Researcher: Which surface of the target does this nanobody cover?

Modeller: It covers one side of a helix, a short strand and the neighbouring loops of immunity protein 35, from a Nocardia polymorphic toxin system. Every structure and binding verdict here is computed rather than measured.

Researcher: Both chains are numbered sequentially, without an antibody numbering scheme.

The target is: MSESESTEHSGGDLRLARVYDARDRRGLPIIDRPPVDPQLHEALLTYLEAAPVVLAARSLDIDEFAPDDRDVPMNYRTDGTWIWSGSVPHYLRKHGLPPEPGLVDHIRARDFQLPEVDEHTKDRAVSVITGP

The starting nanobody is: QVQLQESGGGLVQAGGSLRLSCKASGITFSSYITTWYRQAPGKERELVALILFDGTTYTVDSVKGRFTISRDNVQNTVYLEMNNLKPEDTAVYYCNALDLRNRPSYWGQGTQVTVSS

A model of the two together, with the target as the first chain:
Amino acid sequence: MSESESTEHSGGDLRLARVYDARDRRGLPIIDRPPVDPQLHEALLTYLEAAPVVLAARSLDIDEFAPDDRDVPMNYRTDGTWIWSGSVPHYLRKHGLPPEPGLVDHIRARDFQLPEVDEHTKDRAVSVITGP
Amino acid sequence: QVQLQESGGGLVQAGGSLRLSCKASGITFSSYITTWYRQAPGKERELVALILFDGTTYTVDSVKGRFTISRDNVQNTVYLEMNNLKPEDTAVYYCNALDLRNRPSYWGQGTQVTVSS
Repeated sequence: MSESESTEHSGGDLRLARVYDARDRRGLPIIDRPPVDPQLHEALLTYLEAAPVVLAARSLDIDEFAPDDRDVPMNYRTDGTWIWSGSVPHYLRKHGLPPEPGLVDHIRARDFQLPEVDEHTKDRAVSVITGP
Repeated sequence: QVQLQESGGGLVQAGGSLRLSCKASGITFSSYITTWYRQAPGKERELVALILFDGTTYTVDSVKGRFTISRDNVQNTVYLEMNNLKPEDTAVYYCNALDLRNRPSYWGQGTQVTVSS
């Protein structure tokens, strides 16, 4: 059975943040992003970890930047505009790795104020995470 | 080669029940996120329910309490138990298997569910 291209009706309101930018020749993740302003670090973590969870598993994933550790949350959160993996705040906290710049800019533009997210928007977020 | 085969669709009266099955070959469902989608004529495909590697389930609000997703790892089969069916549940139902770290996903061919009033 042939499949339609996944981008046919994409371009909606919700954007899934990339955890990393690329992989090197050995398959290891690369993050090449501006560092987070240290004065914003705790406020950013607070926002990223307070948004409602829309999808979660109980198991933990390996830390691709410390592969002996299996401590990365396997969940996703949304604020109604962006969707991000629990690895995003985890890597920021543990490794100082910056989130995608567009997400950081978005949170700053909101003055770190988390909006209410209705159930229809949460359903759409799950669809974006699992969709083609 | 990977194949997903849906079955269990058909015609049912409103208030009735159906159980859809999705049987996999070439993959093991316990290593994948398995999702049921549906598409009604003239509408976009929508998520219905999913089950994660560890058995955690999610069901969209519009069918919560009426539909239940489950997995039988011995039979390598995912089920969608549909109760109290309504005419608005009429659609082609598709099974999808996704490894969240790697793409692409795998799709079945779909099974028709028709709910008459």

Could L50I with F53Y weaken the interaction?

Modeller: Yes, the pair is predicted to weaken it. In CDR2, L50 rests against target L55 and T130, and F53 against target M74. The variant has no reliable pose. Altered branching or an added hydroxyl might disturb this packing, but neither mutation can be singled out.

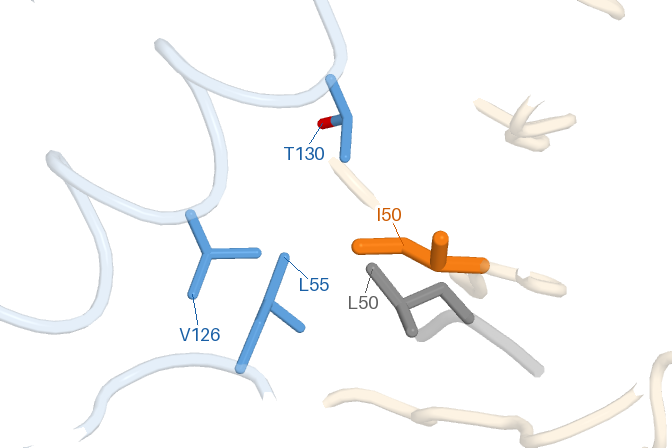
L50I beside target L55, V126 and T130, with the old side chain gray, the new one orange and target residues blue. The close-ups each come from a single predicted structure, whose polar contacts are dashed; the description keeps to bonds found in a majority of the models.

Researcher: With I33L, would the binder hold on more firmly?

Modeller: No, it is expected to hold about as firmly as before. I33 in CDR1 only grazes target T130. Leucine packs against it, but binder L50 loses its own contact there, so the changes may cancel. The baseline stays.

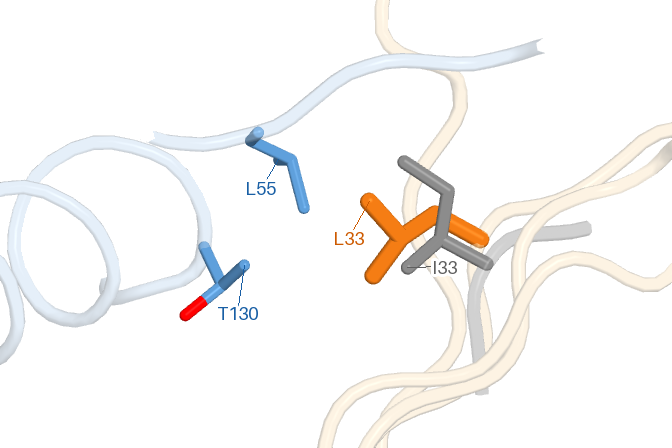
I33L beside target L55 and T130.

Researcher: Any binding benefit from T35A with L100F?

Modeller: No predicted benefit, and no harm. In CDR3, F100 keeps leucine's contact with target Y76, adds a backbone hydrogen bond to it and reaches target M74. Losses at target T130 may offset this: CDR1 position 35 no longer brushes it, framework Y37 loses a hydrogen bond to its backbone, and binder L50 stops touching it. Neither mutation is kept.

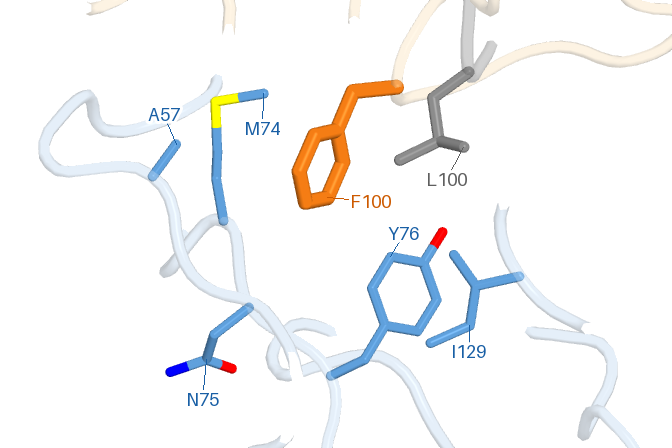
L100F with target M74, Y76 and nearby residues.

Researcher: How does the variant with T35G and R103D bind compared with the baseline?

Modeller: It is predicted to bind more weakly. Binder T35 lightly touches target T130, and R103 in CDR3 hydrogen-bonds to the backbone of target G131. The new contacts are uncertain. Aspartate cannot donate hydrogen bonds as arginine does, and glycine may loosen the binder's strand, so either could contribute.

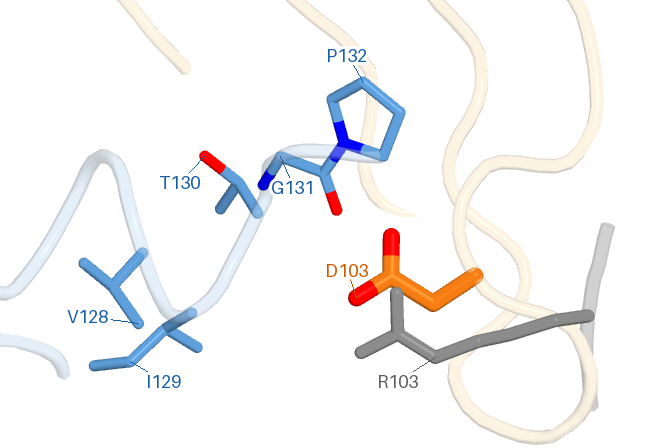
R103D, overlaid on the baseline pose, near target T130, G131 and P132.

Researcher: Good or bad for binding: F53T with R101F?

Modeller: Bad, by the prediction. The mutations remove the CDR2 ring lying against target M74 and the CDR3 charge that forms a salt bridge with target D61. Either loss could matter, and no dependable pose shows what replaces them.

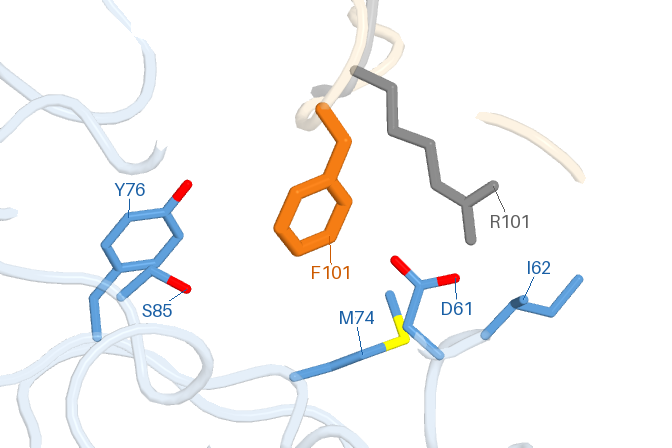
R101F near target D61, M74 and Y76.

Researcher: After the L100R mutation, does binding go down?

Modeller: No, predicted binding goes up sharply, and this variant becomes the baseline. Leucine lies against target Y76, whereas arginine forms a salt bridge with target D61 and rests on target M74. Its long chain and charged tip probably suit a spot where a nonpolar residue adjoins an acidic one. The gain comes even though binder Y37 loses a hydrogen bond to target T130 and binder L50 loses contact with target L55.

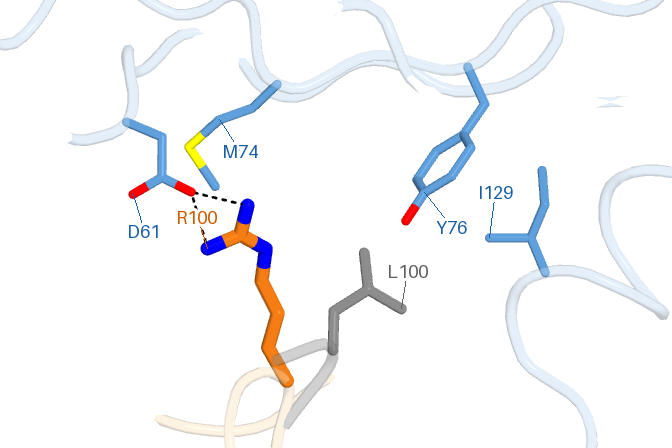
L100R with target D61, M74, Y76 and I129.

Researcher: Could T56Q weaken the interaction?

Modeller: Unlikely; it is expected to stay similar. This CDR2 position hydrogen-bonds to target R58 with either side chain. Glutamine adds packing there, but binder D54 loses a backbone hydrogen bond to the same arginine, perhaps an even trade. The baseline keeps T56.

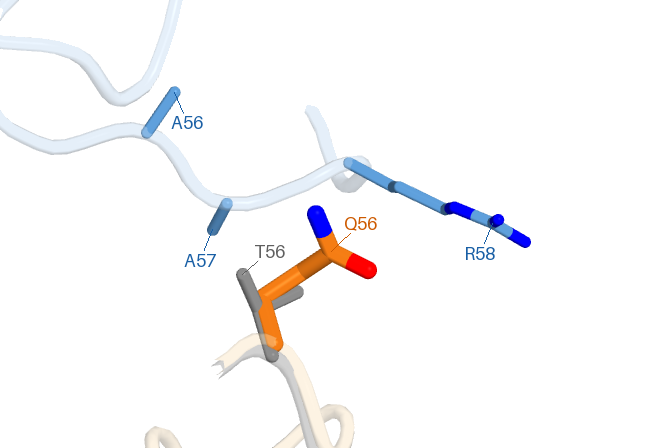
T56Q beside target A56, A57 and R58.

Researcher: With T56Q and Y58L together, would the binder hold on more firmly?

Modeller: No, far less firmly in the prediction. Binder Y58, in CDR2, hydrogen-bonds to D123 and leans on V126 of the target helix. Leucine has neither the hydroxyl nor the ring. The variant cannot be placed reliably, but since T56Q alone changes little, Y58L is the likelier cause.

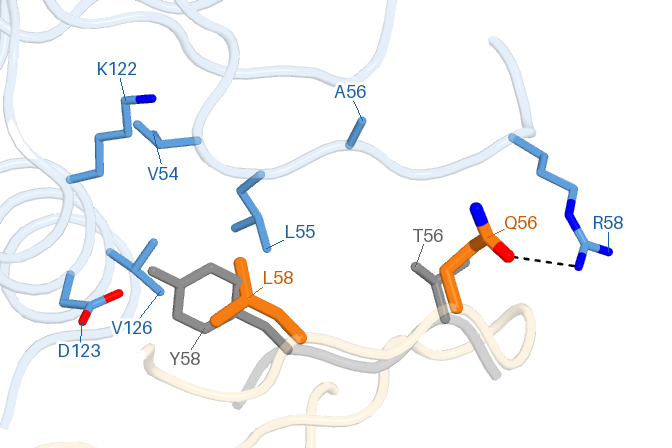
Y58L and T56Q with target R58, D123 and V126.

Researcher: Any binding benefit from R100P?

Modeller: None; it is a large predicted liability. Proline cannot form arginine's salt bridge with target D61, offers less reach toward target M74 and may also distort CDR3. The pose is too uncertain to separate these effects.

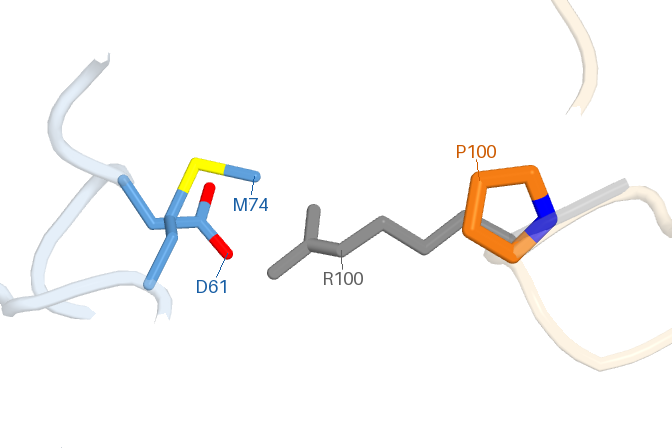
R100P, overlaid on the baseline pose, near target D61 and M74.

Researcher: Describe how the variant with L50Y and Y58W binds compared with the baseline.

Modeller: Its predicted binding is much weaker. Binder L50 sits against target T130, and binder Y58 against target D123 and V126. Two larger side chains may crowd the helix, though there is no trustworthy pose to confirm it.

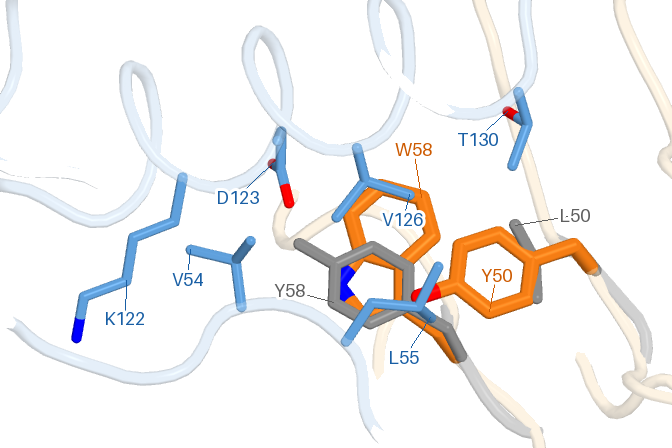
L50Y and Y58W, overlaid on the baseline pose, near target D123, V126 and T130.

Researcher: Good or bad for binding: L52V with R100H?

Modeller: Very bad, as modelled. In CDR2, valine keeps leucine's contact with target A57. Histidine hydrogen-bonds to target D61, but the salt bridge and the packing against target M74 are gone. The binder's own D61, in the framework, also loses contacts with target E119 and D123, while binder Y37 gains some with target T130 and G131. The shorter, mostly neutral histidine is the plausible cause, although this pair does not isolate it.

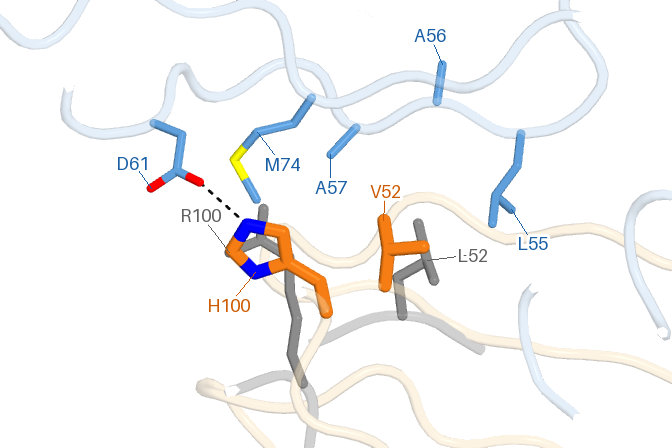
R100H and L52V with target A57, D61 and M74.

Researcher: After Y58V and R103L, does binding go down?

Modeller: Yes, predicted binding falls steeply, and the pose is unresolved. In this baseline, binder R103 only skims target G131, so suspicion falls more on Y58V. Valine cannot supply tyrosine's hydrogen bond to target D123 and may fall short of target V126.

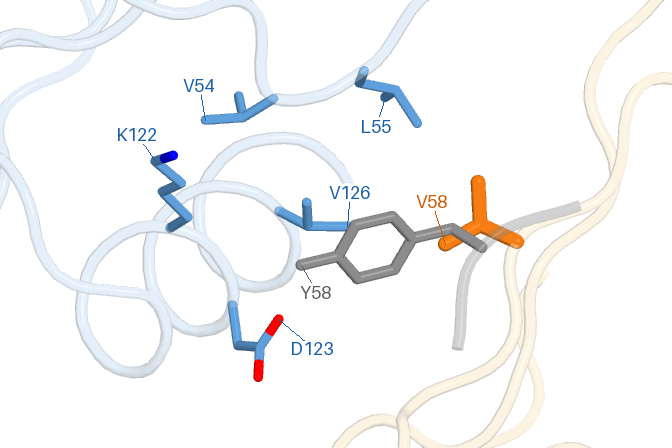
Y58V near target K122, D123 and V126.

Researcher: Could D54F with R100N weaken the interaction?

Modeller: Yes, it is expected to weaken it greatly. D54 in CDR2 touches target A57 and makes backbone-mediated hydrogen bonds with target R58, where a bulky ring may fit poorly. Asparagine at 100 lacks the charge that pairs with target D61. With no settled pose, both remain possible causes.

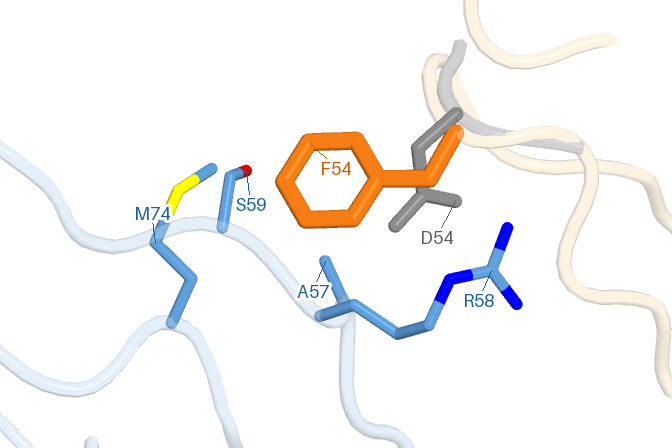
D54F, overlaid on the baseline pose, near target A57, R58 and S59.

Researcher: With N102T and P104V, would the binder hold on more firmly?

Modeller: Yes, more firmly by the prediction, and both mutations join the baseline. Neither CDR3 position steadily touches the target before or after, so their contacts don't explain the gain. The pair might help the loop present its arginines, but that is conjecture.

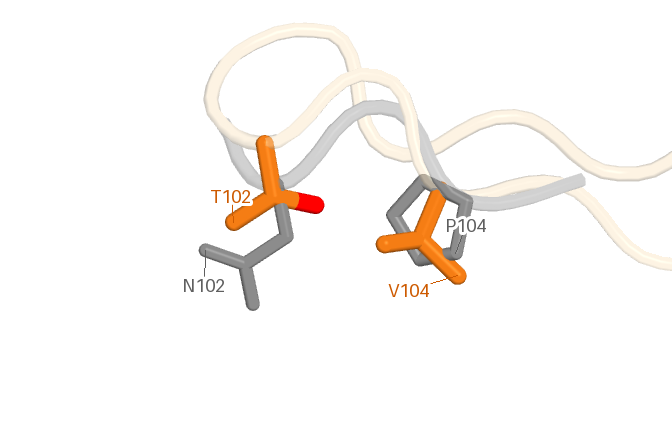
N102T and P104V, with no target residue close enough to be drawn.

Researcher: Any binding benefit from Y58W alone?

Modeller: None; it is a major predicted liability. Tryptophan packs against target L55, D123 and V126 but loses tyrosine's hydrogen bonds to the side chain and backbone of D123. Binder Y37, L52 and F53 also lose contacts with target T130, L55 and A57, respectively. The larger ring seems to sacrifice a precise polar fit and shift the interface.

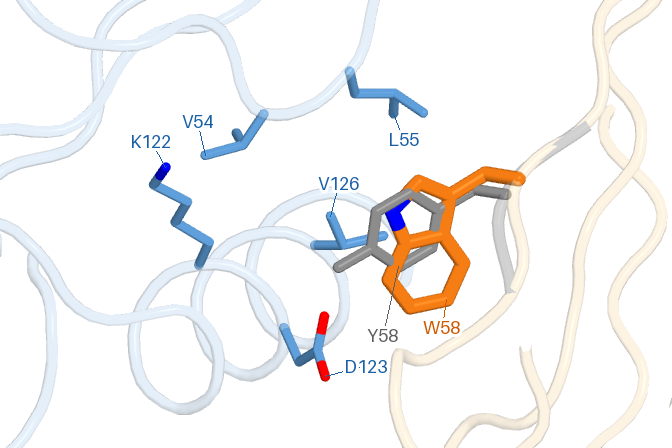
Y58W with target L55, D123 and V126.

Researcher: Which design comes out best overall?

Modeller: The one carrying L100R, N102T and P104V. It is predicted to bind far better than the start, with a confidently modelled interface.

Its sequence is: QVQLQESGGGLVQAGGSLRLSCKASGITFSSYITTWYRQAPGKERELVALILFDGTTYTVDSVKGRFTISRDNVQNTVYLEMNNLKPEDTAVYYCNALDRRTRVSYWGQGTQVTVSS

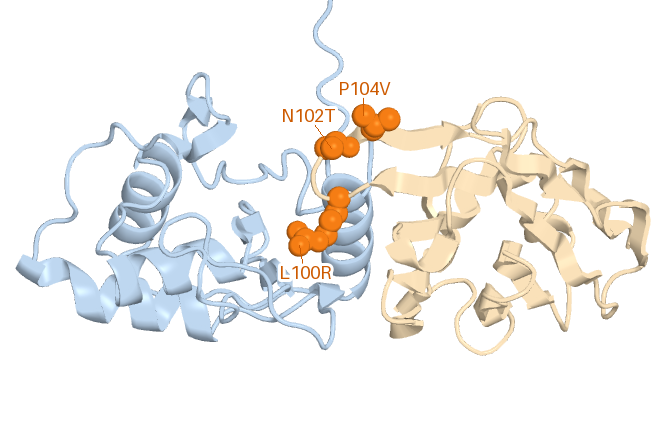
The whole final complex, with the target pale blue, the binder pale orange and side chains that differ from the start as orange spheres.

Researcher: What does this target want from a binder?

Modeller: The predictions favor arginine at binder position 100, joining R101 at target D61 while covering target M74. They also favor tyrosine at 58, with its hydroxyl at target D123 and its ring on target V126. Threonine at 102 and valine at 104 help as a pair, apparently indirectly.

Around these, binder L47, L50 and L98 give the target helix nonpolar cover, and L52 and F53 cover the patch around target A57. Binder Y37, D54 and R103 hydrogen-bond to the target's backbone, though the individual worth of these supporting residues is not established. The predictions argue most directly against proline at 100 and tryptophan at 58. With less certainty, the paired mutations also argue against giving up the charge at 100 or putting an aliphatic side chain at 58.